# Designing a nanobody against a Treponema Cro/C1-type protein

The target was a Cro/C1-type HTH DNA-binding domain-containing protein from Treponema.

Target sequence: MNLSAYIKQQGISVYSLSKKSAVPYTTLCSICNGTADVMECRVNTLVKIADSLGVNLLDLINSSLALPQKYNFINDEIRIEFTDLPKALKNTIKELEEYDRNNDTMFYECADMLYMMADRFLKDGAIDSETRDKLIMKYPIA

Starting nanobody, numbered sequentially along the chain: QVQLQESGGGLVQPGGSLRLSCAASGTIVSRSIMGWYRQAPGKERELVASILPSGNTYYAESVEGRFTISRDNVKNTLYLQMNSLKPEDTAMYYCRDARYNSWGQGTQVTVSS

Co-folded model of the target and the binder:
């Protein structure tokens, strides 16, 4: 949960936090939008923010290191337009996401099923070859 | 230990029907990707139909519209309803549990006049 999420969770504005913490508004905005590196902030600034939010300083620092969502198997760099996919593919992708979230190696068996389904839909003209190739790249078998 | 027992195979005329059963123990059929495979003499074993824990199903093109995979979670049993059977459906049919990579002994289906 980054700084923006903490502020939103507490139902306050960046401006209100600036006044409460005595940290400049522009400084808070820079942290929230990722242009300021939390690890380059003065400790005193981070203490003021943490105290004003009522959160532990280390939790604030770790949360403000905005890390990409970690996937166990899925290649999140590959983007696919989900709404255009046949329902059977959508349902299989949802199951793949569950296996990924649980670090369950059934992901690979399910991905193999996805590939077979995708090849059928490609032959039938329901998806194009670019979409089929993206599915294979996004949901890899081991 | 996972055990899979197929039954329901036999000799049938073209256009006929059979229902295969796979009784499972040591596994829960609703929590695994379950499948029916077949192997004709001199050919590689091929996937016929599969059912995922979600209930989502897949069918090989050669059997689409003729075969139906299903399961009974109370009896812990997988089924394959085979309708409009053709001579090319003649094969040994195997049940598979993908989670444990377990196979049954198979049941013979023979479609002949």
């Amino acid at each position: 949960m980054n700084l923006s999420a903490y502020i939103k969770q507490q139902g306050i504005s960046v401006y209100s936090l600036s006044k409460k913490s005595a940290v400049p508004y522009t400084t808070l905005c820079s942290i929230c939008n990722g242009t300021a590196d939390v690890m380059e902030c003065r400790v005193n600034t981070l203490v003021k923010i943490a105290d004003s939010l009522g959160v532990n300083l280390l939790d604030l620092i770790n949360s403000s290191l905005a890390l990409p969502q970690k996937y166990n198997f899925i290649n999140d760099e590959i983007r696919i337009e989900f709404t255009d996919l046949p329902k059977a593919l959508k349902n299989t992708i949802k199951e793949l996401e569950e296996y990924d979230r649980n670090n369950d190696t059934m992901f690979y068996e399910c991905a193999d099923m996805l590939y077979m389904m995708a090849d059928r839909f490609l032959k039938d003209g329901a998806i194009d070859s670019e979409t089929r190739d993206k599915l294979i790249m996004k949901y890899p078998i081991a | 230990q996972v055990q899979l027992q197929e039954s329901g195979g036999g000799l049938v005329q073209p256009g006929g029907s059979l229902r295969l059963s796979c009784a499972a123990s040591g596994t829960i059929v609703s929590r695994s990707i379950m499948g029916w495979y077949r192997q004709a003499p001199g050919k590689e074993r091929e996937l016929v139909a599969s059912i995922l824990p979600s209930g989502n199903t897949y069918y090989a093109e050669s059997v689409e519209g003729r075969f139906t995979i299903s399961r009974d979670n109370v009896k812990n049993t997988l089924y394959l309803q085979m309708n409009s059977l053709k001579p090319e459906d003649t094969a040994m049919y195997y049940c598979r549990d993908a989670r444990y990579n377990s196979w049954g002994q198979g049941t013979q289906v023979t479609v002949s006049s």

All structures and effects described here came from a prediction model rather than measurement, so real binding may differ.

## CDR2 and the target helices

The first variant changed the nanobody from S to R at position 50, P to I at 53 and Y to R at 59, all in CDR2. Predicted binding was greatly reduced. S50 had rested against target M113, P53 had grazed target E95 and Y99, and the backbone of Y59 had hydrogen-bonded to target R120. No reliable complex emerged, possibly because arginine was too large and polar for the spot beside M113.

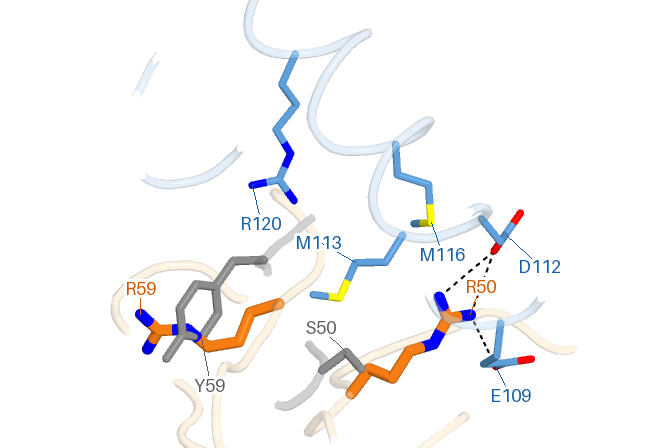
S to R at 50 and Y to R at 59 near target M113 and R120, with old side chains gray, new ones orange and target residues blue. These views use one predicted model apiece and draw its polar contacts as dashes; a bond that most other predictions lack is treated as absent in the text.

Again from the starting design came L to V at position 52, Y to W at 58 and, in CDR3, R to K at 99. The predicted effect was strongly negative. Originally, L52 met target E95, Y58 covered target M113, M116 and M117, and R99 formed a salt bridge with target D104. The variant could not be placed with confidence, suggesting that shape mattered even within a chemical class.

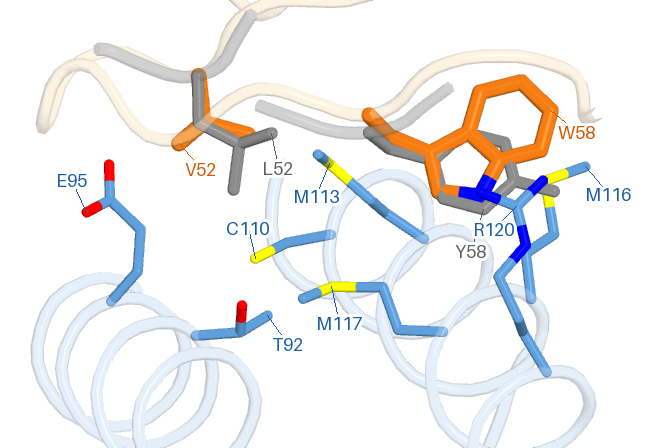
Y to W at 58 and L to V at 52, with target E95, M113, M116 and M117.

Combining L to F at position 52, S to D at 54 and N to T at 56 was predicted to impair binding severely. S54 had hydrogen-bonded to target E95, and N56 to target T92 and the A88 backbone. Aspartate may have repelled E95, but there was no dependable structure to check.

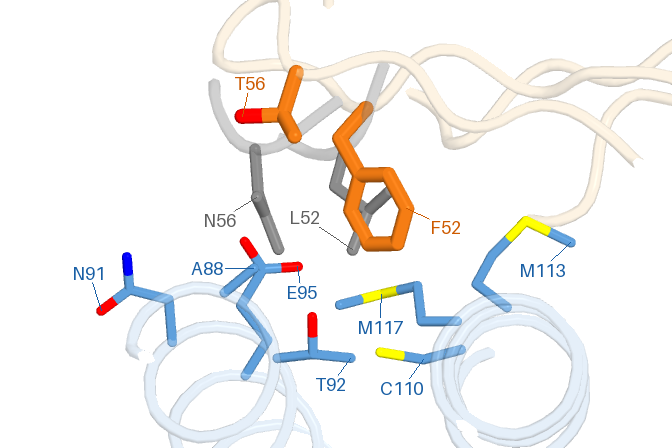
L to F at 52 and N to T at 56, with target A88, T92 and E95.

With L to F at position 52, Y to E at 59 and R to K at 99, predicted binding fell sharply. The old residues had engaged target E95, R120 and D104, respectively. The new arrangement was too uncertain to single out a cause, and the starting design remained the current lead.

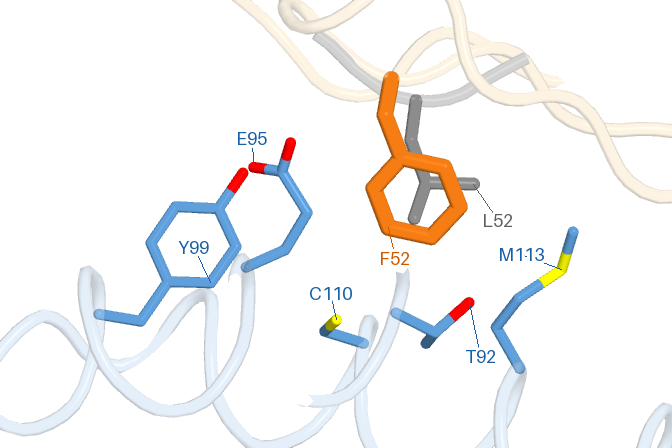
L to F at 52 among target T92, E95 and M113.

The next variant carried S to T at position 50, P to A at 53 and Y to D at 59. Predicted binding improved, making it the current lead. T50 still sat against target M113, and D59 kept the backbone bond to target R120. A53 gained a backbone hydrogen bond to target E95, while binder L52 shifted from E95 to target T92. Alanine has the backbone NH that proline lacks, a plausible source of the gain, although the replacements were not separated.

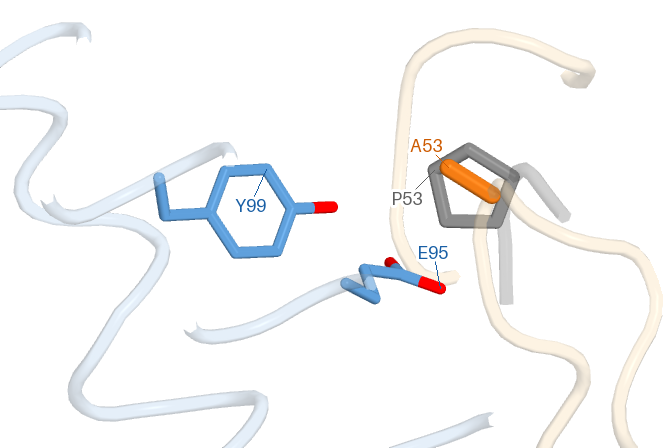
P to A at 53 beside target E95 and Y99.

On that background, N to G at position 56 and D to A at 59 had a positive predicted effect, and both were carried forward. G56 gave up the hydrogen bonds to target A88 and T92, A59 kept its backbone bond, and binder Y58 gained a hydrogen bond to target R120. Glycine may have let the loop settle more favorably, or alanine may have suited 59 better. Evidently the asparagine's bonds were dispensable.

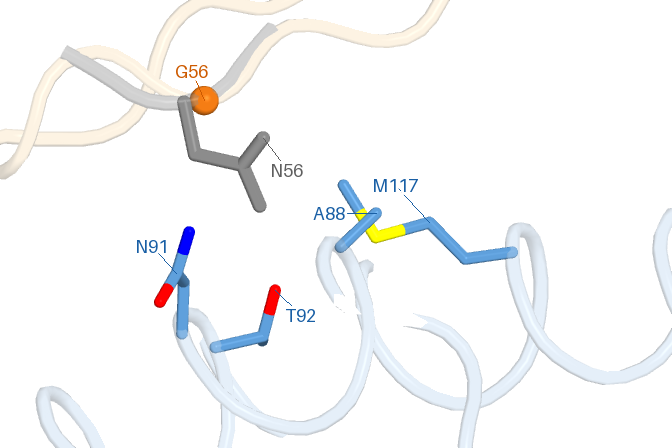
N to G at 56, with target A88, N91 and T92.

## Around target E95

S to A at position 54 with T to A at 57 reduced predicted binding relative to the new lead. A54 retained a backbone bond to target E95 but lost the one made by the serine hydroxyl. Residue 57 only brushed target M117 either way, so the missing hydroxyl was the likelier cause.

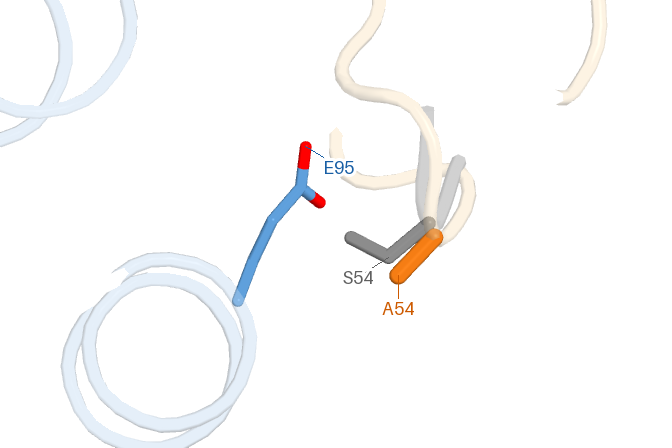
S to A at 54 next to target E95.

A to V at position 53 and R to E at 96, in CDR3, were together predicted to impair binding greatly. In the current lead, A53 bonded to target E95 and R96 formed a salt bridge with target E109. No trustworthy complex was obtained. Glutamate facing E109 would probably be repelled, and branched valine may have added crowding.

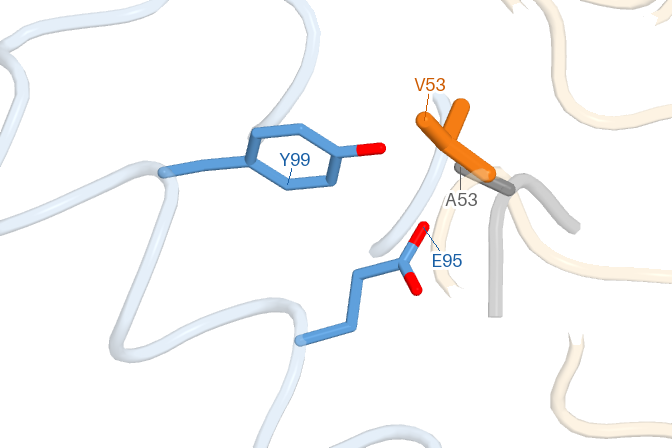
A to V at 53, with target E95 and Y99.

Another variant restored starting residues through T to S at position 50 and A to P at 53. The predicted effect was negative. Serine still contacted target M113, whereas proline lost the backbone bond and only skimmed target E95 and Y99. That supported the case for a free NH at 53, without excluding a contribution from threonine's methyl group.

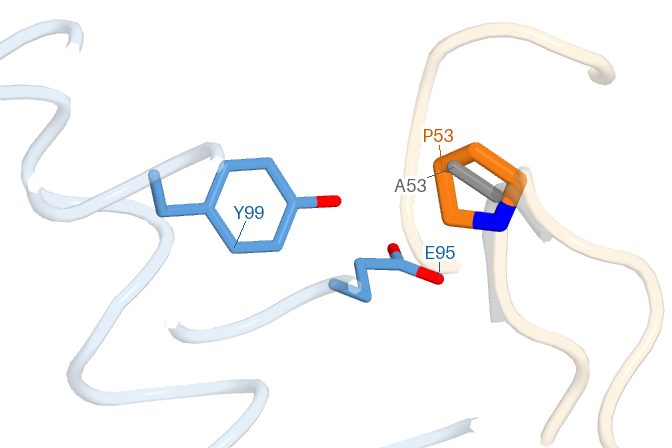
A to P at 53, with target E95 and Y99.

## The methionine patch and its edges

I to L at position 33, in CDR1, was paired with Y to R at 58. Predicted binding was much reduced. I33 had nestled against target M106, E109 and C110, while Y58 spanned target M113, M116, M117 and R120. The model found no convincing placement. Arginine would plausibly be a poor substitute for a ring lying on greasy methionines beside a positive charge.

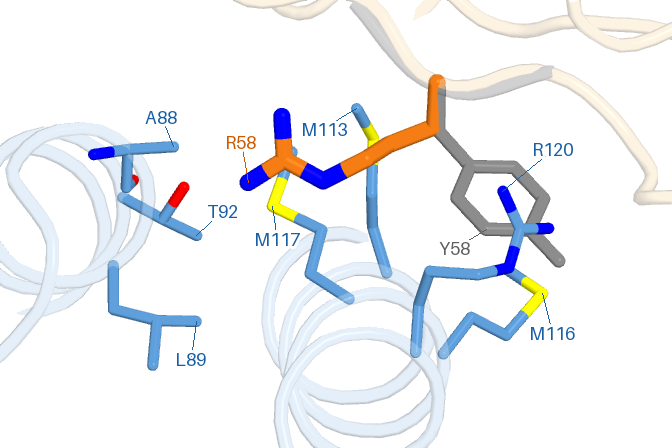
Y to R at 58, laid onto the earlier design's pose, with target M113, M116, M117 and R120.

For I to Y at position 33, R to H at 96 and A to K at 98, the predicted effect was strongly negative. Each old residue had touched target E109, and none of the new ones did. Y33 kept target M106 and C110, H96 had no stable partner, and K98 scarcely reached M106. Contacts gained elsewhere, such as binder L47 with target M113, apparently could not make up for releasing E109.

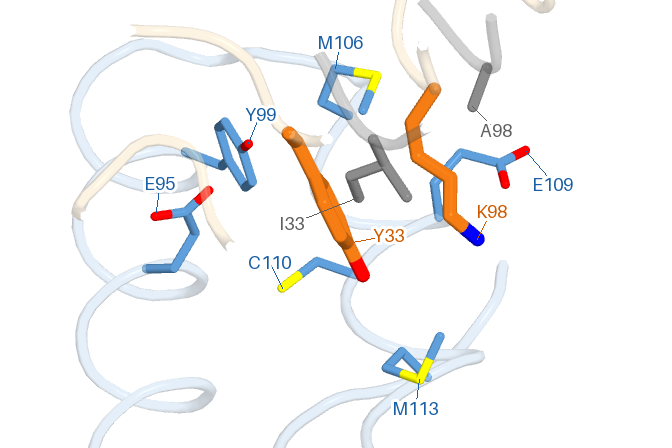
I to Y at 33 and A to K at 98, with target M106, E109 and C110.

A to P at position 53 plus Y to F at 58 lowered predicted binding by a large margin. Proline again lost the bond to target E95, and binder L52 left target T92. F58 preserved the ring's packing but, lacking a hydroxyl, could not hydrogen-bond to target R120. The earlier return to proline had cost less, which suggested that this hydroxyl mattered, though it was never removed alone.

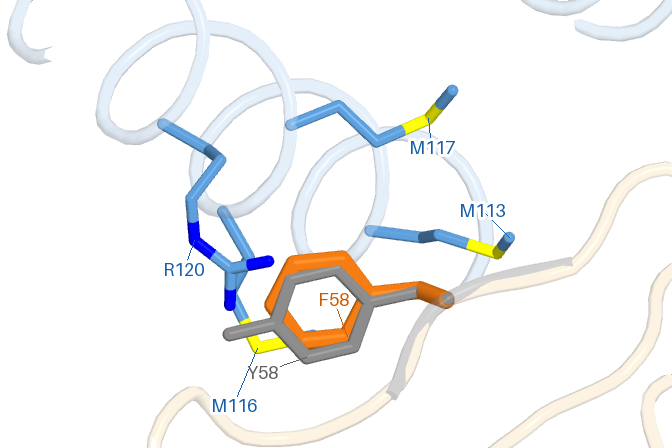
Y to F at 58 against target M113, M116, M117 and R120.

When A to P at position 53 came with A to L at 98, predicted binding was heavily reduced. A98 had fitted against target E109, the partner of binder R96. The resulting geometry was unreliable, but leucine may have crowded that salt bridge while proline removed the backbone donor.

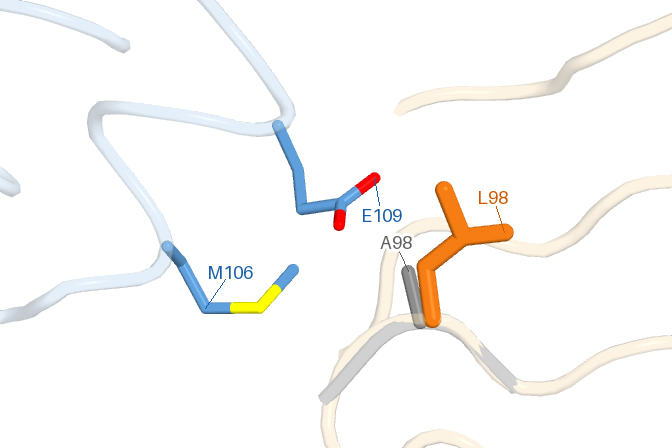
A to L at 98, laid onto the earlier design's pose, with target M106 and E109.

L to Q at position 52 and T to D at 57 were predicted to impair binding substantially. L52 had lain against target T92 and M113, whereas glutamine hydrogen-bonded to T92 and leaned on target E95. D57 lost threonine's faint contact with target M117, and binder Y58 lost both its M113 contact and its hydrogen bond to target R120. The added polarity seemed to loosen the hydrophobic center of the interface.

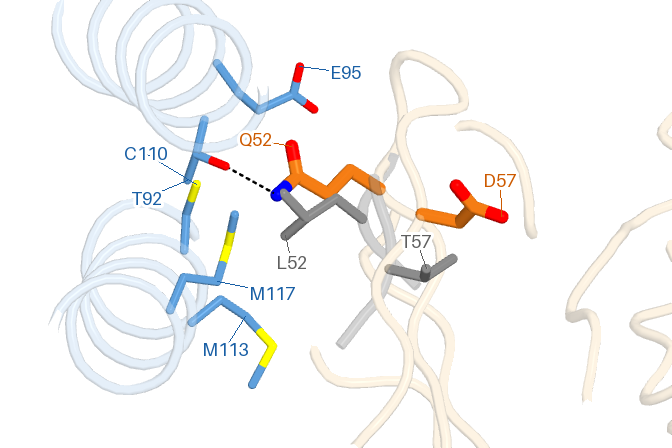
L to Q at 52 and T to D at 57, with target T92, E95, M113 and M117.

## CDR3 together with CDR2

A variant with G to T at position 56, R to G at 96 and A to G at 98 had a large negative predicted effect. G56 had made no lasting contact, while R96 and A98 had both held target E109. No credible complex was found. Stripping those side chains probably cost that grip, and threonine may have restricted the CDR2 turn.

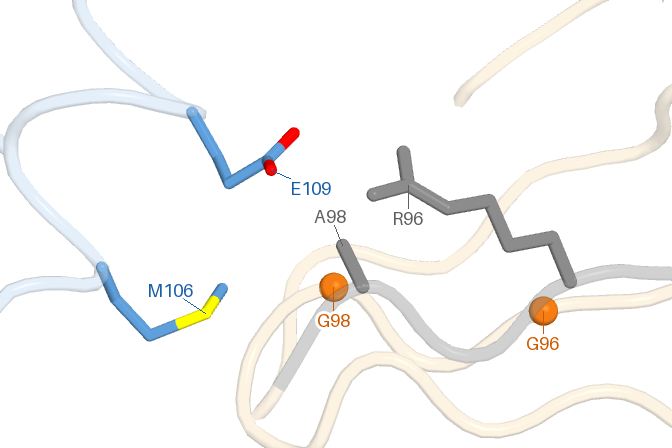
A to G at 98 and R to G at 96, with target M106 and E109.

After L to V at position 52, Y to F at 58 and R to S at 99, predicted binding dropped steeply. The binding mode was unresolved, but each replacement trimmed a group in use: leucine's reach to target T92 and M113, tyrosine's hydroxyl near target R120, and the arginine that paired with target D104 and lay along M106.

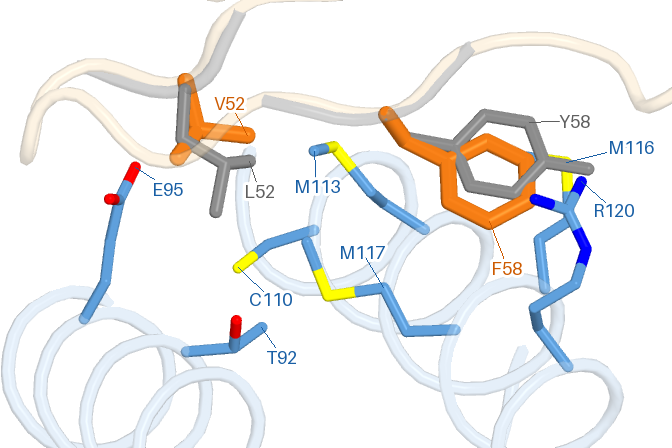
Y to F at 58 and L to V at 52, laid onto the earlier design's pose, with target T92, M113 and R120.

Y to F at position 58, A to K at 98 and R to W at 99 left predicted binding far below that of the current lead. The nanobody was modelled in a different pose, with F58 against target I12, S16, L17, K20 and L53, K98 bonded to the backbone of target Q10, and W99 on target L67 and K70. These contacts more likely reflected loss of the original fit than a useful alternative site.

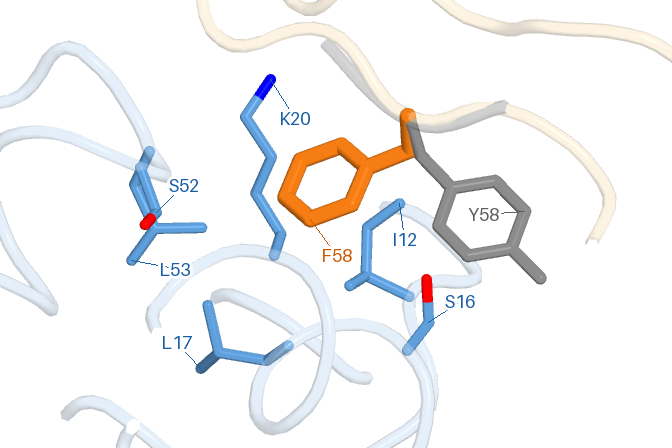
Y to F at 58, with the old binder laid onto the new pose near target I12, L17, K20 and L53.

## The interface as a whole

The best design carried S to T at position 50, P to A at 53, N to G at 56 and Y to A at 59. Its predicted binding was greatly improved over the start, and its interface was modelled with confidence.

Final sequence: QVQLQESGGGLVQPGGSLRLSCAASGTIVSRSIMGWYRQAPGKERELVATILASGGTYAAESVEGRFTISRDNVKNTLYLQMNSLKPEDTAMYYCRDARYNSWGQGTQVTVSS

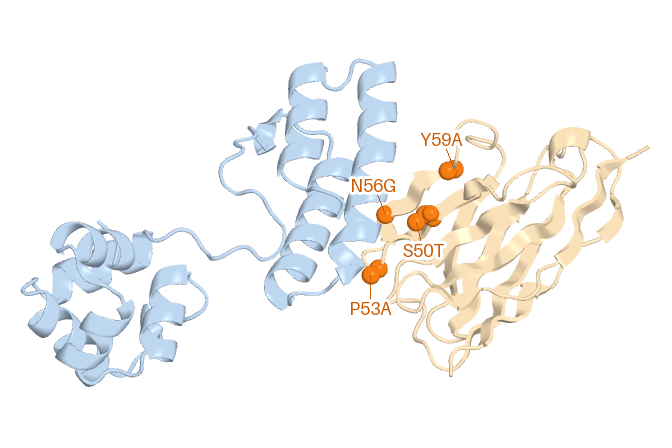
The final complex, with the target pale blue, the binder pale orange and side chains that differ from the start as orange spheres.

The predictions favored close, largely nonpolar packing over the target's methionines: binder I33 on M106, T50 and L52 on M113, L47 on M116, and a tyrosine at 58 lying across the patch while hydrogen-bonding to target R120. At target E95, they favored a small residue with a free backbone NH at 53 and a serine at 54. Glycine suited 56, and alanine sufficed at 59, where the contact ran through the backbone.

Around that center, the preferred design matched charges. Binder R96 and R99 paired with target E109 and D104, with a small A98 alongside, and framework E61 and E64 paired with target K123 and R120.

Because the replacements came in groups, the warnings are inferences. The predictions argued against proline at 53, losing the hydroxyl at 54 or 58, charged or strongly polar groups on the methionine patch, bulk at 98, and giving up either CDR3 arginine.